Tuning a minibinder against acetoacetyl-CoA synthetase

The target is acetoacetyl-CoA synthetase from Entelegynae.

Target sequence: MLKQYGDTLSPDDIYIAIDHIKELKDYICVCQDSVCDDPRNILFVQLKKGCAFTPEVKEEIKKSIQQELSAISVPEVIMEVPGIPRNINNKRMESLVKKIVMTNAIPEVTNIRNPDCLKYFCDIPEIVNYK

Starting binder sequence: SKKLKKKRKKDIKKAEKLIEKFKKGLKKLEKSADKKDVKFFKKQLKIFEKDIKKVKKKGFTKKALRIVKLSLDFLKDLLKEIEKKVKKQ

Folding the sequences together gives this model.
Amino acid sequence: MLKQYGDTLSPDDIYIAIDHIKELKDYICVCQDSVCDDPRNILFVQLKKGCAFTPEVKEEIKKSIQQELSAISVPEVIMEVPGIPRNINNKRMESLVKKIVMTNAIPEVTNIRNPDCLKYFCDIPEIVNYK
Amino acid sequence: SKKLKKKRKKDIKKAEKLIEKFKKGLKKLEKSADKKDVKFFKKQLKIFEKDIKKVKKKGFTKKALRIVKLSLDFLKDLLKEIEKKVKKQ
């Protein structure tokens, strides 16, 4: 579950809101908790081959979420990654990504289709420096 | 800070004025027969009002300022769309 102003938000609501965006191949959204600051949502996006993560794509993502949900639901961080972890049942692994975001470490994991993408969620300065 | 509190008050006043302009434009648009557009704009107004109410209730932090700015910019764009559609009637 994602956090927004004391309420909760399902990541699926975000995914439904942006599913129409042609440049996006896949995406995953997690909440980054903090001791010093408010919790914030991070939306990771994977682009289709030949597409770039331009300011225009980023604004379309924000506008789509705001229009379908609200300004409160717009993730504070939106960034590109080369791949989105999915289990053998082709479901997004939000809990795994959140654990990596919170610990900056890859736990032991089984039943993952694409384990090589997990390294891309580590050592991201904007995430690691958010205390 | 004093600067952040002044910005909050100004932005809340802007939001309240924009809500009134939006309501007026929406009333004019309801006279057209395009129910799909009216439903969409009504939904956006409800979302905007709910967001502003939450921001007013929770106080004015850096996060709240971001939310108000996003909301104001979006609703201003929608109001321009309403005014365009009313003009075409």

Every structure and binding effect here is a computer prediction, not a measurement.

Problem: If we swap in K58H/L70F, is the binder predicted to hold the target any differently?

Solution: Yes, it loses hold, so the starting design remains the incumbent. On the binder's second helix, His58 still rests against target Tyr5 but lacks lysine's hydrogen bond to that backbone. On the third, Phe70 leans on target Lys62, giving up leucine's backbone hydrogen bond to target Gln66. Binder Ala64 gains a backbone bond to Tyr5, apparently too little compensation. Either change could be responsible.

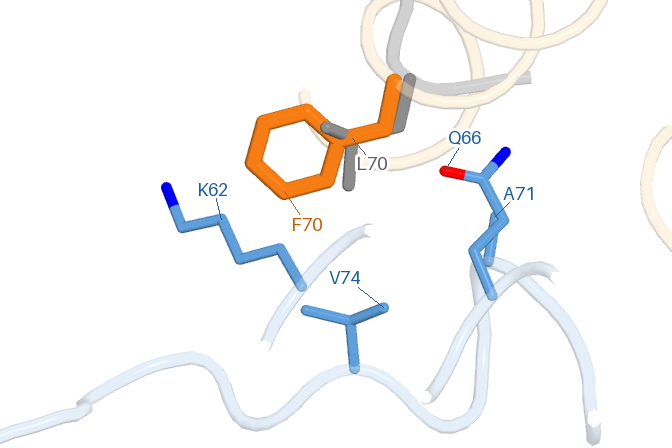
L70F near target Lys62, Gln66, Ala71 and Val74, with the old side chain gray, the new one orange and the target's residues blue. These views use one predicted model apiece and draw its polar contacts as dashes; a bond that most other predictions lack is treated as absent in the text.

Problem: What's the likely effect of V55M?

Solution: Likely a large loss in binding. Binder Val55, on the second helix, sits against target Tyr5. With methionine, the complex can no longer be modelled reliably, so there are no new contacts to read. Perhaps a short, branched side chain fits beside the tyrosine where a longer one crowds it.

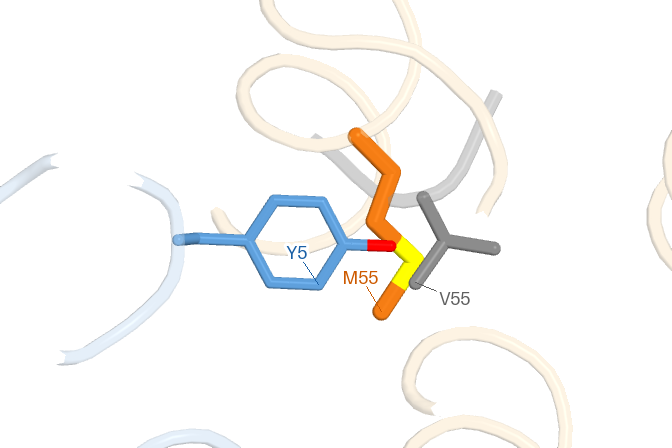
V55M beside target Tyr5.

Problem: Does Q44R undermine what the incumbent already does well?

Solution: Yes, predicted binding drops sharply. Binder Gln44, also on the second helix, lies against target Gln67 and hydrogen-bonds to its backbone. The arginine variant has no trustworthy placement on the target. Arginine can donate hydrogen bonds too, but it is longer and charged, and may be unable to reproduce the amide's geometry.

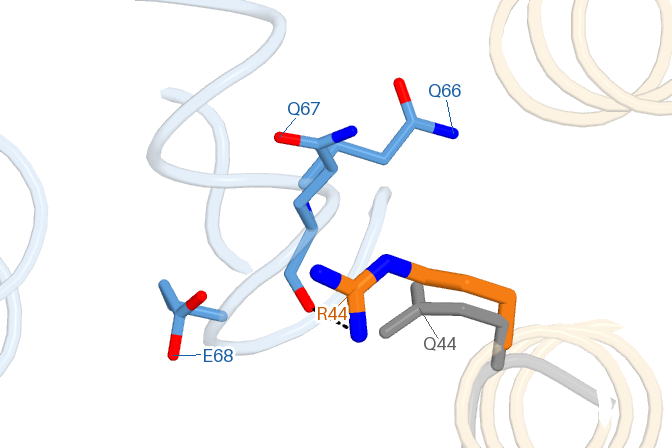
Q44R with target Gln66, Gln67 and Glu68.

Problem: Does I67F impair predicted binding?

Solution: Yes, it does. Ile67, on the binder's third helix, touches both Tyr5 and Ile72 of the target, while phenylalanine keeps only Ile72. Binder Asp51 loses its contacts with target Ala71 and Ile72, and binder Leu70 its bond to target Gln66, although binder Lys62 gains a salt bridge to target Asp37. The ring seems too bulky to let its neighbors settle.

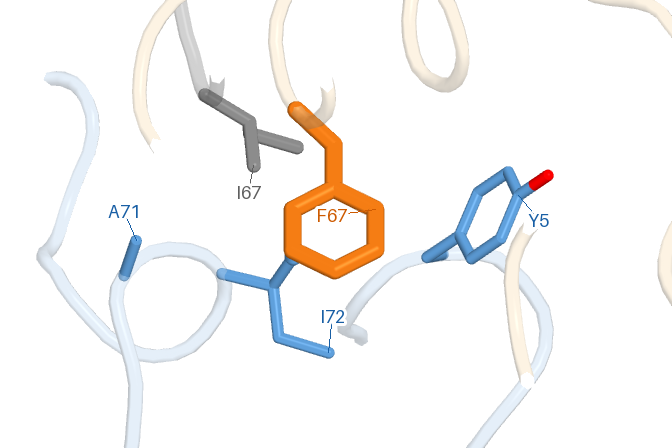
I67F among target Tyr5, Ala71 and Ile72.

Problem: Give me a call on T61S/D77S: keep, cut, or indifferent?

Solution: Keep; predicted binding improves, and this becomes the incumbent. In a binder loop, Thr61 only brushes target Tyr5, and serine brushes target Asp38 as well. Position 77, on the third helix, has no lasting target contact with either side chain. These contacts don't explain the gain, and neither change can be credited alone.

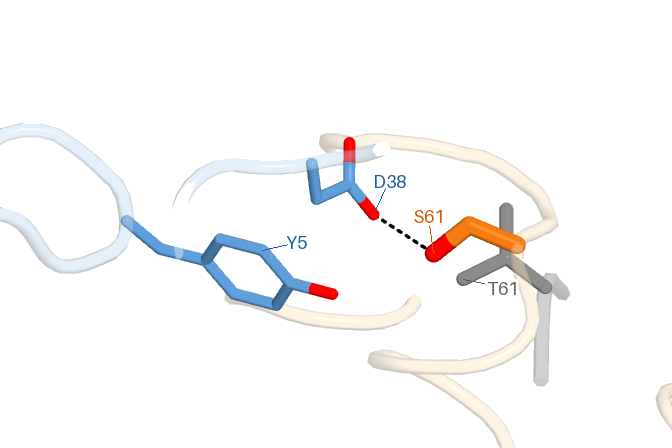
T61S near target Tyr5 and Asp38.

Problem: If we swap in L4E, does the modelled grip change?

Solution: Not really; it is about the same, and the incumbent stays. Position 4 is on the binder's first helix, where neither leucine nor glutamate engages the target. That probably explains why trading a hydrophobic side chain for a charged one matters so little.

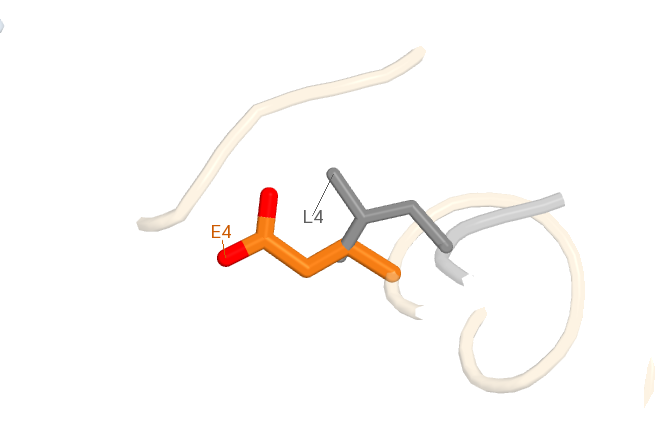
L4E, with no target residue close enough to draw.

Problem: What's the likely effect of F40L/S61V?

Solution: Likely a loss in binding. Leu40, on the binder's second helix, meets target Gln67 as phenylalanine did, while Val61 gives up serine's light touch on the target. Binder Phe60 picks up target Tyr5, Asp38 and Pro39, but the second helix loses links from Lys43 to target Glu68, Asp51 to target Ala71, and Lys54 to target Tyr5. The loop may gain at the helix's expense, though which change drives this is unclear.

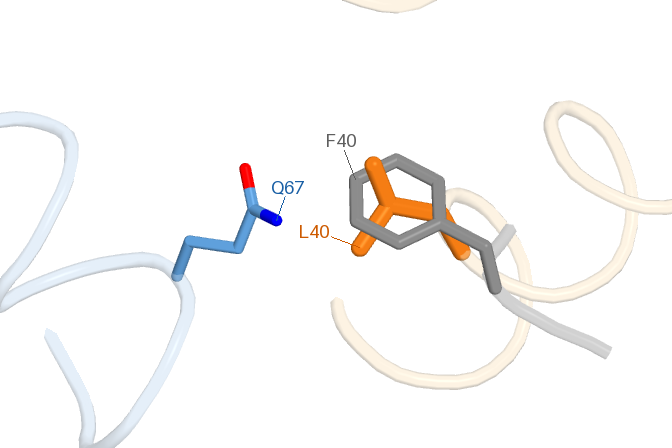
F40L beside target Gln67.

Problem: Does D51W undermine the incumbent's predicted hold?

Solution: Yes, severely. Asp51, on the binder's second helix, hydrogen-bonds to the backbone of target Ala71 and touches target Ile72. Tryptophan keeps Ile72, adds target Tyr5 and bonds to the backbone of target Gln4 instead. Along the helix, binder Gln44 switches its bond from target Gln67 to Leu69, and binder Lys43 loses its salt bridge. The big ring appears to make its contacts by pushing the helix out of register.

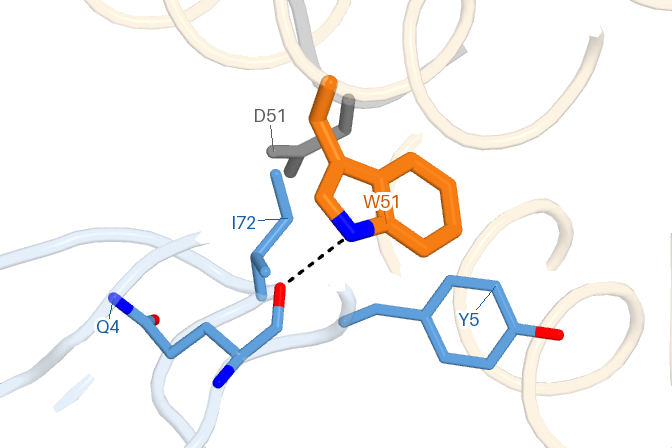
D51W with target Gln4, Tyr5 and Ile72, the old binder overlaid on the new pose.

Problem: Does Q44L/K58D impair predicted binding?

Solution: Yes, and by a lot. Binder Leu44 touches target Gln67, but its hydrocarbon side chain cannot make glutamine's hydrogen bond to that backbone. Binder Asp58 stays against target Tyr5 while reversing the charge, possibly unwelcome near target Asp7. New contacts from binder Lys62 and Leu70 don't rescue the pair, and the blame can't be divided.

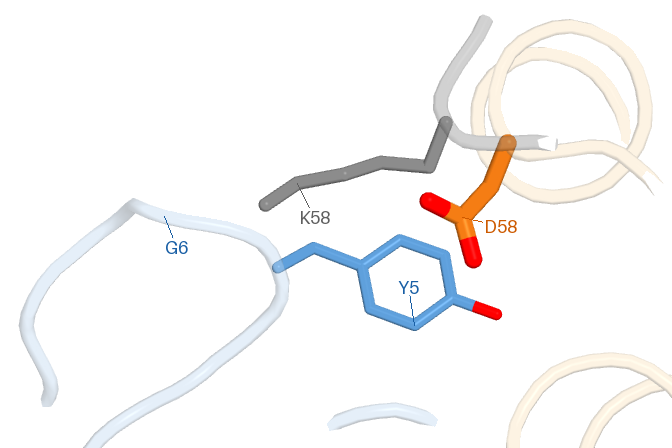
K58D near target Tyr5 and Gly6.

Problem: Give me a call on K58R/R66I: keep, cut, or indifferent?

Solution: Cut; predicted binding worsens. Binder Arg58 keeps the contact with target Tyr5 and adds a hydrogen bond to its backbone. On the third helix, Arg66 had bonded to the backbone of target Val74 and Pro75 and lain against Glu76, whereas isoleucine engages none of them. Binder Lys54 also leaves Tyr5. Losing touch at position 66 is a plausible cause, but it isn't tested alone.

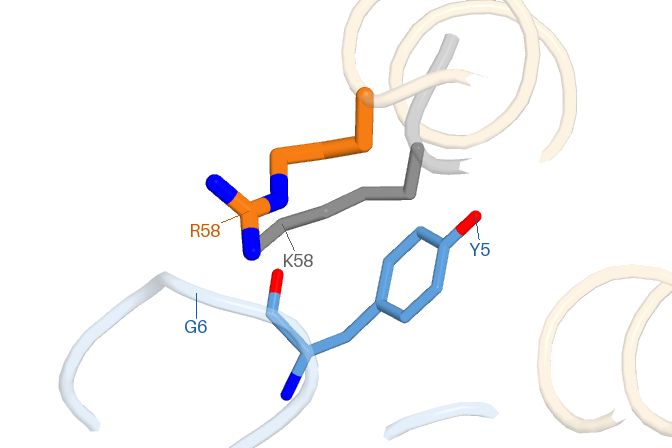
K58R near target Tyr5 and Gly6.

Problem: If we swap in S71A, is the binder expected to hold on any differently?

Solution: Yes, it holds on better and becomes the incumbent. Binder position 71, on the third helix, only grazes target Gln66 and Ala71, before and after. Its neighbors shift: binder Ile67 now reaches target Ala71 and binder Leu70 reaches target Val74, while binder Lys54 slips off target Tyr5. Alanine favors helices and is less polar than serine, which may help seat this stretch against a hydrophobic patch.

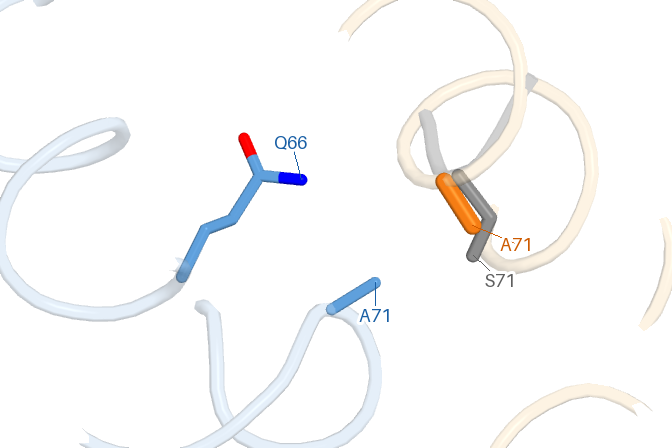
Binder S71A facing target Gln66 and Ala71.

Problem: What's the likely effect of K54Y/K63R?

Solution: Likely a loss in binding. On the binder's third helix, Arg63 preserves lysine's hydrogen bond to the backbone of target Pro39 and its salt bridge to target Glu76. On the second, Tyr54 keeps target Ile72 and gains Tyr5, while the salt bridge to target Asp7 passes from position 54 to binder Lys50. Binder Val55 and Ile67 both lose Tyr5, so the new ring may be displacing them, although arginine can't be cleared.

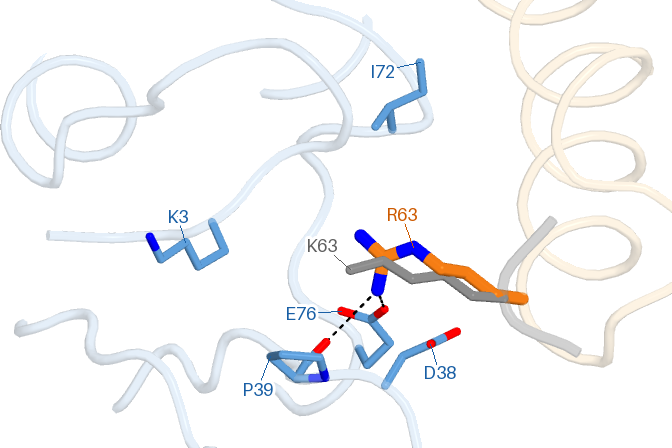
K63R among target Lys3, Asp38, Pro39, Ile72 and Glu76.

Problem: Does I67R undermine what the incumbent does well?

Solution: Yes, the predicted loss is large. Binder Ile67 nestles among target Tyr5, Ala71 and Ile72. Arginine keeps only Ile72, reaching out to bond with the backbone of target Val74 and form a salt bridge with Glu76. Binder Arg66 loses its Val74 bond and its snug fit against Glu76, so the new polar contacts are partly borrowed. As with phenylalanine, the result suggests this site suits a compact hydrophobic side chain.

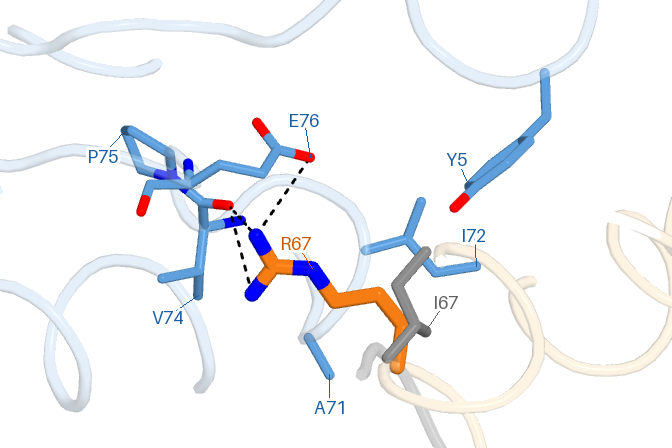
I67R with target Tyr5, Ala71, Ile72, Val74, Pro75 and Glu76.

Problem: Does F74Y impair predicted binding?

Solution: No; binding is left about intact, and the incumbent stays. Either ring on the binder's third helix lies against target Gln66 and Gln67. The shared aromatic face seems to do the work, with the added hydroxyl finding no new partner.

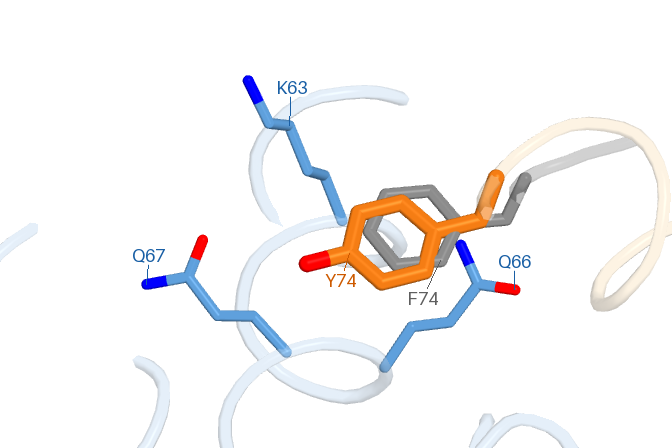
F74Y near target Lys63, Gln66 and Gln67.

Problem: Give me a call on Q44M: keep, cut, or indifferent?

Solution: Cut; predicted binding worsens greatly. Binder Met44 still touches target Gln67 but cannot hydrogen-bond to its backbone. Binder Leu70 also trades its backbone bond to target Gln66 for simple contact. Methionine is close to glutamine in size, so, taken with the arginine and leucine variants, this points to the amide itself as what matters.

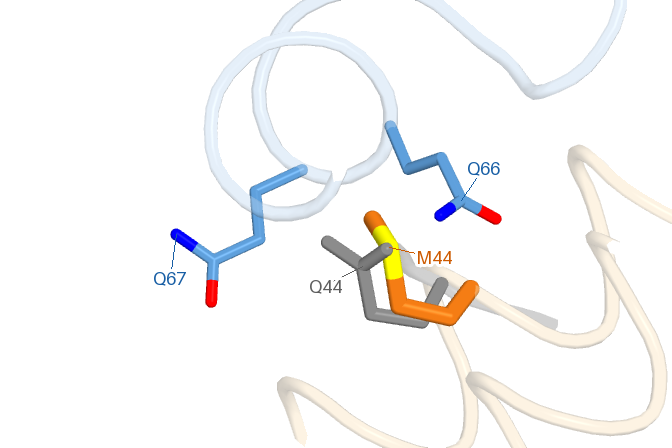
Q44M beside target Gln66 and Gln67.

Problem: If we swap in R66F, does the modelled hold change?

Solution: Not really; it is much as before, and the incumbent stays. Binder Phe66 gives up arginine's hydrogen bond to target Val74 and its salt bridge to target Glu76, yet still lies against Glu76. Those polar links therefore look dispensable. Isoleucine lost contact here altogether, so reaching Glu76 may count for more than charge, though that variant also carried K58R.

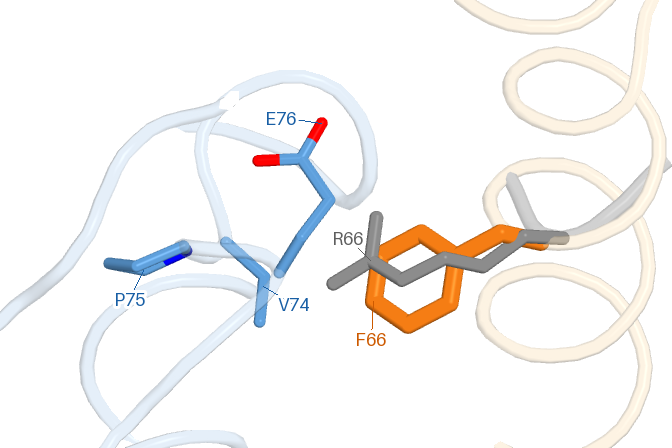
R66F near target Val74, Pro75 and Glu76.

Problem: What's the likely effect of K63P/R66M?

Solution: Likely a large loss in binding. Binder Lys63 had tied into target Pro39 and Glu76, and binder Arg66 into target Val74 and Glu76, but the variant yields no dependable model of the complex. Proline removes lysine's charge and reach and can distort a helix. Since position 66 tolerates phenylalanine, proline is the likelier culprit, though the pair doesn't prove it.

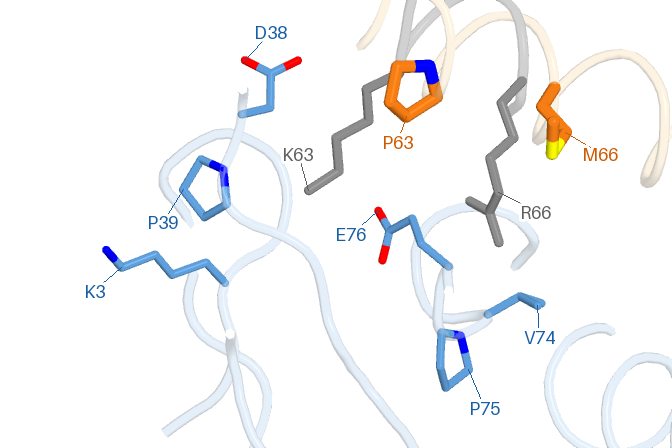
K63P/R66M overlaid on the earlier design's pose, with target Lys3, Asp38, Pro39, Val74, Pro75 and Glu76.

Problem: Does A71T undermine the incumbent's predicted hold?

Solution: No, it builds on it and becomes the incumbent. Binder Thr71 still only skims target Gln66 and Ala71. Binder Lys54 regains target Tyr5, and binder Leu70 takes over the contact with target Ala71 from binder Ile67. Threonine has a hydroxyl and favors helices less than alanine, so neither polarity nor helix preference explains both gains here. A subtle adjustment of the neighbors' fit seems more likely.

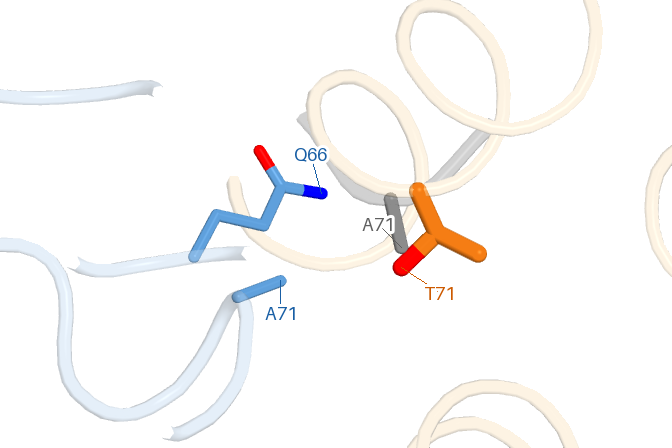
Binder A71T facing target Gln66 and Ala71.

That leaves the best design overall, which carries T61S/S71T/D77S relative to the start and is predicted to bind far better, with a confidently modelled interface.

Final binder sequence: SKKLKKKRKKDIKKAEKLIEKFKKGLKKLEKSADKKDVKFFKKQLKIFEKDIKKVKKKGFSKKALRIVKLTLDFLKSLLKEIEKKVKKQ

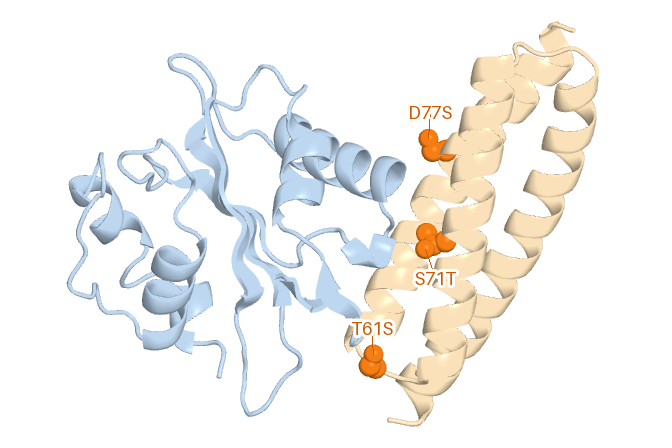
The final complex, with the target pale blue, the binder pale orange and the side chains that differ from the start as orange spheres.

What does this target want? The predictions favor a binder whose second and third helices cover target Tyr5 and the stretch from Gln66 to Glu76. Around target Tyr5 and Ile72, they favor compact hydrophobic side chains, Val55 and Ile67 on the binder. They also favor polar groups that fit the target's backbone: binder Gln44 for target Gln67, and binder Asp51 for target Ala71. The best design keeps binder Lys43, Lys54 and Lys63 near target Glu68, Asp7 and Glu76, and binder Lys58 and Leu70 against the target, although none of these is changed alone.

There is some latitude. Binder position 74 accepts phenylalanine or tyrosine, and position 66 arginine or phenylalanine. The predicted gains come from small side chains at the margins: threonine at binder position 71, and serines at 61 and 77 together. The predictions argue against extra bulk at binder positions 51, 55 and 67, charge at 67, replacing the amide at 44 and, more tentatively, proline at 63. Above all, they disfavor new contacts that come at the cost of a neighbor's.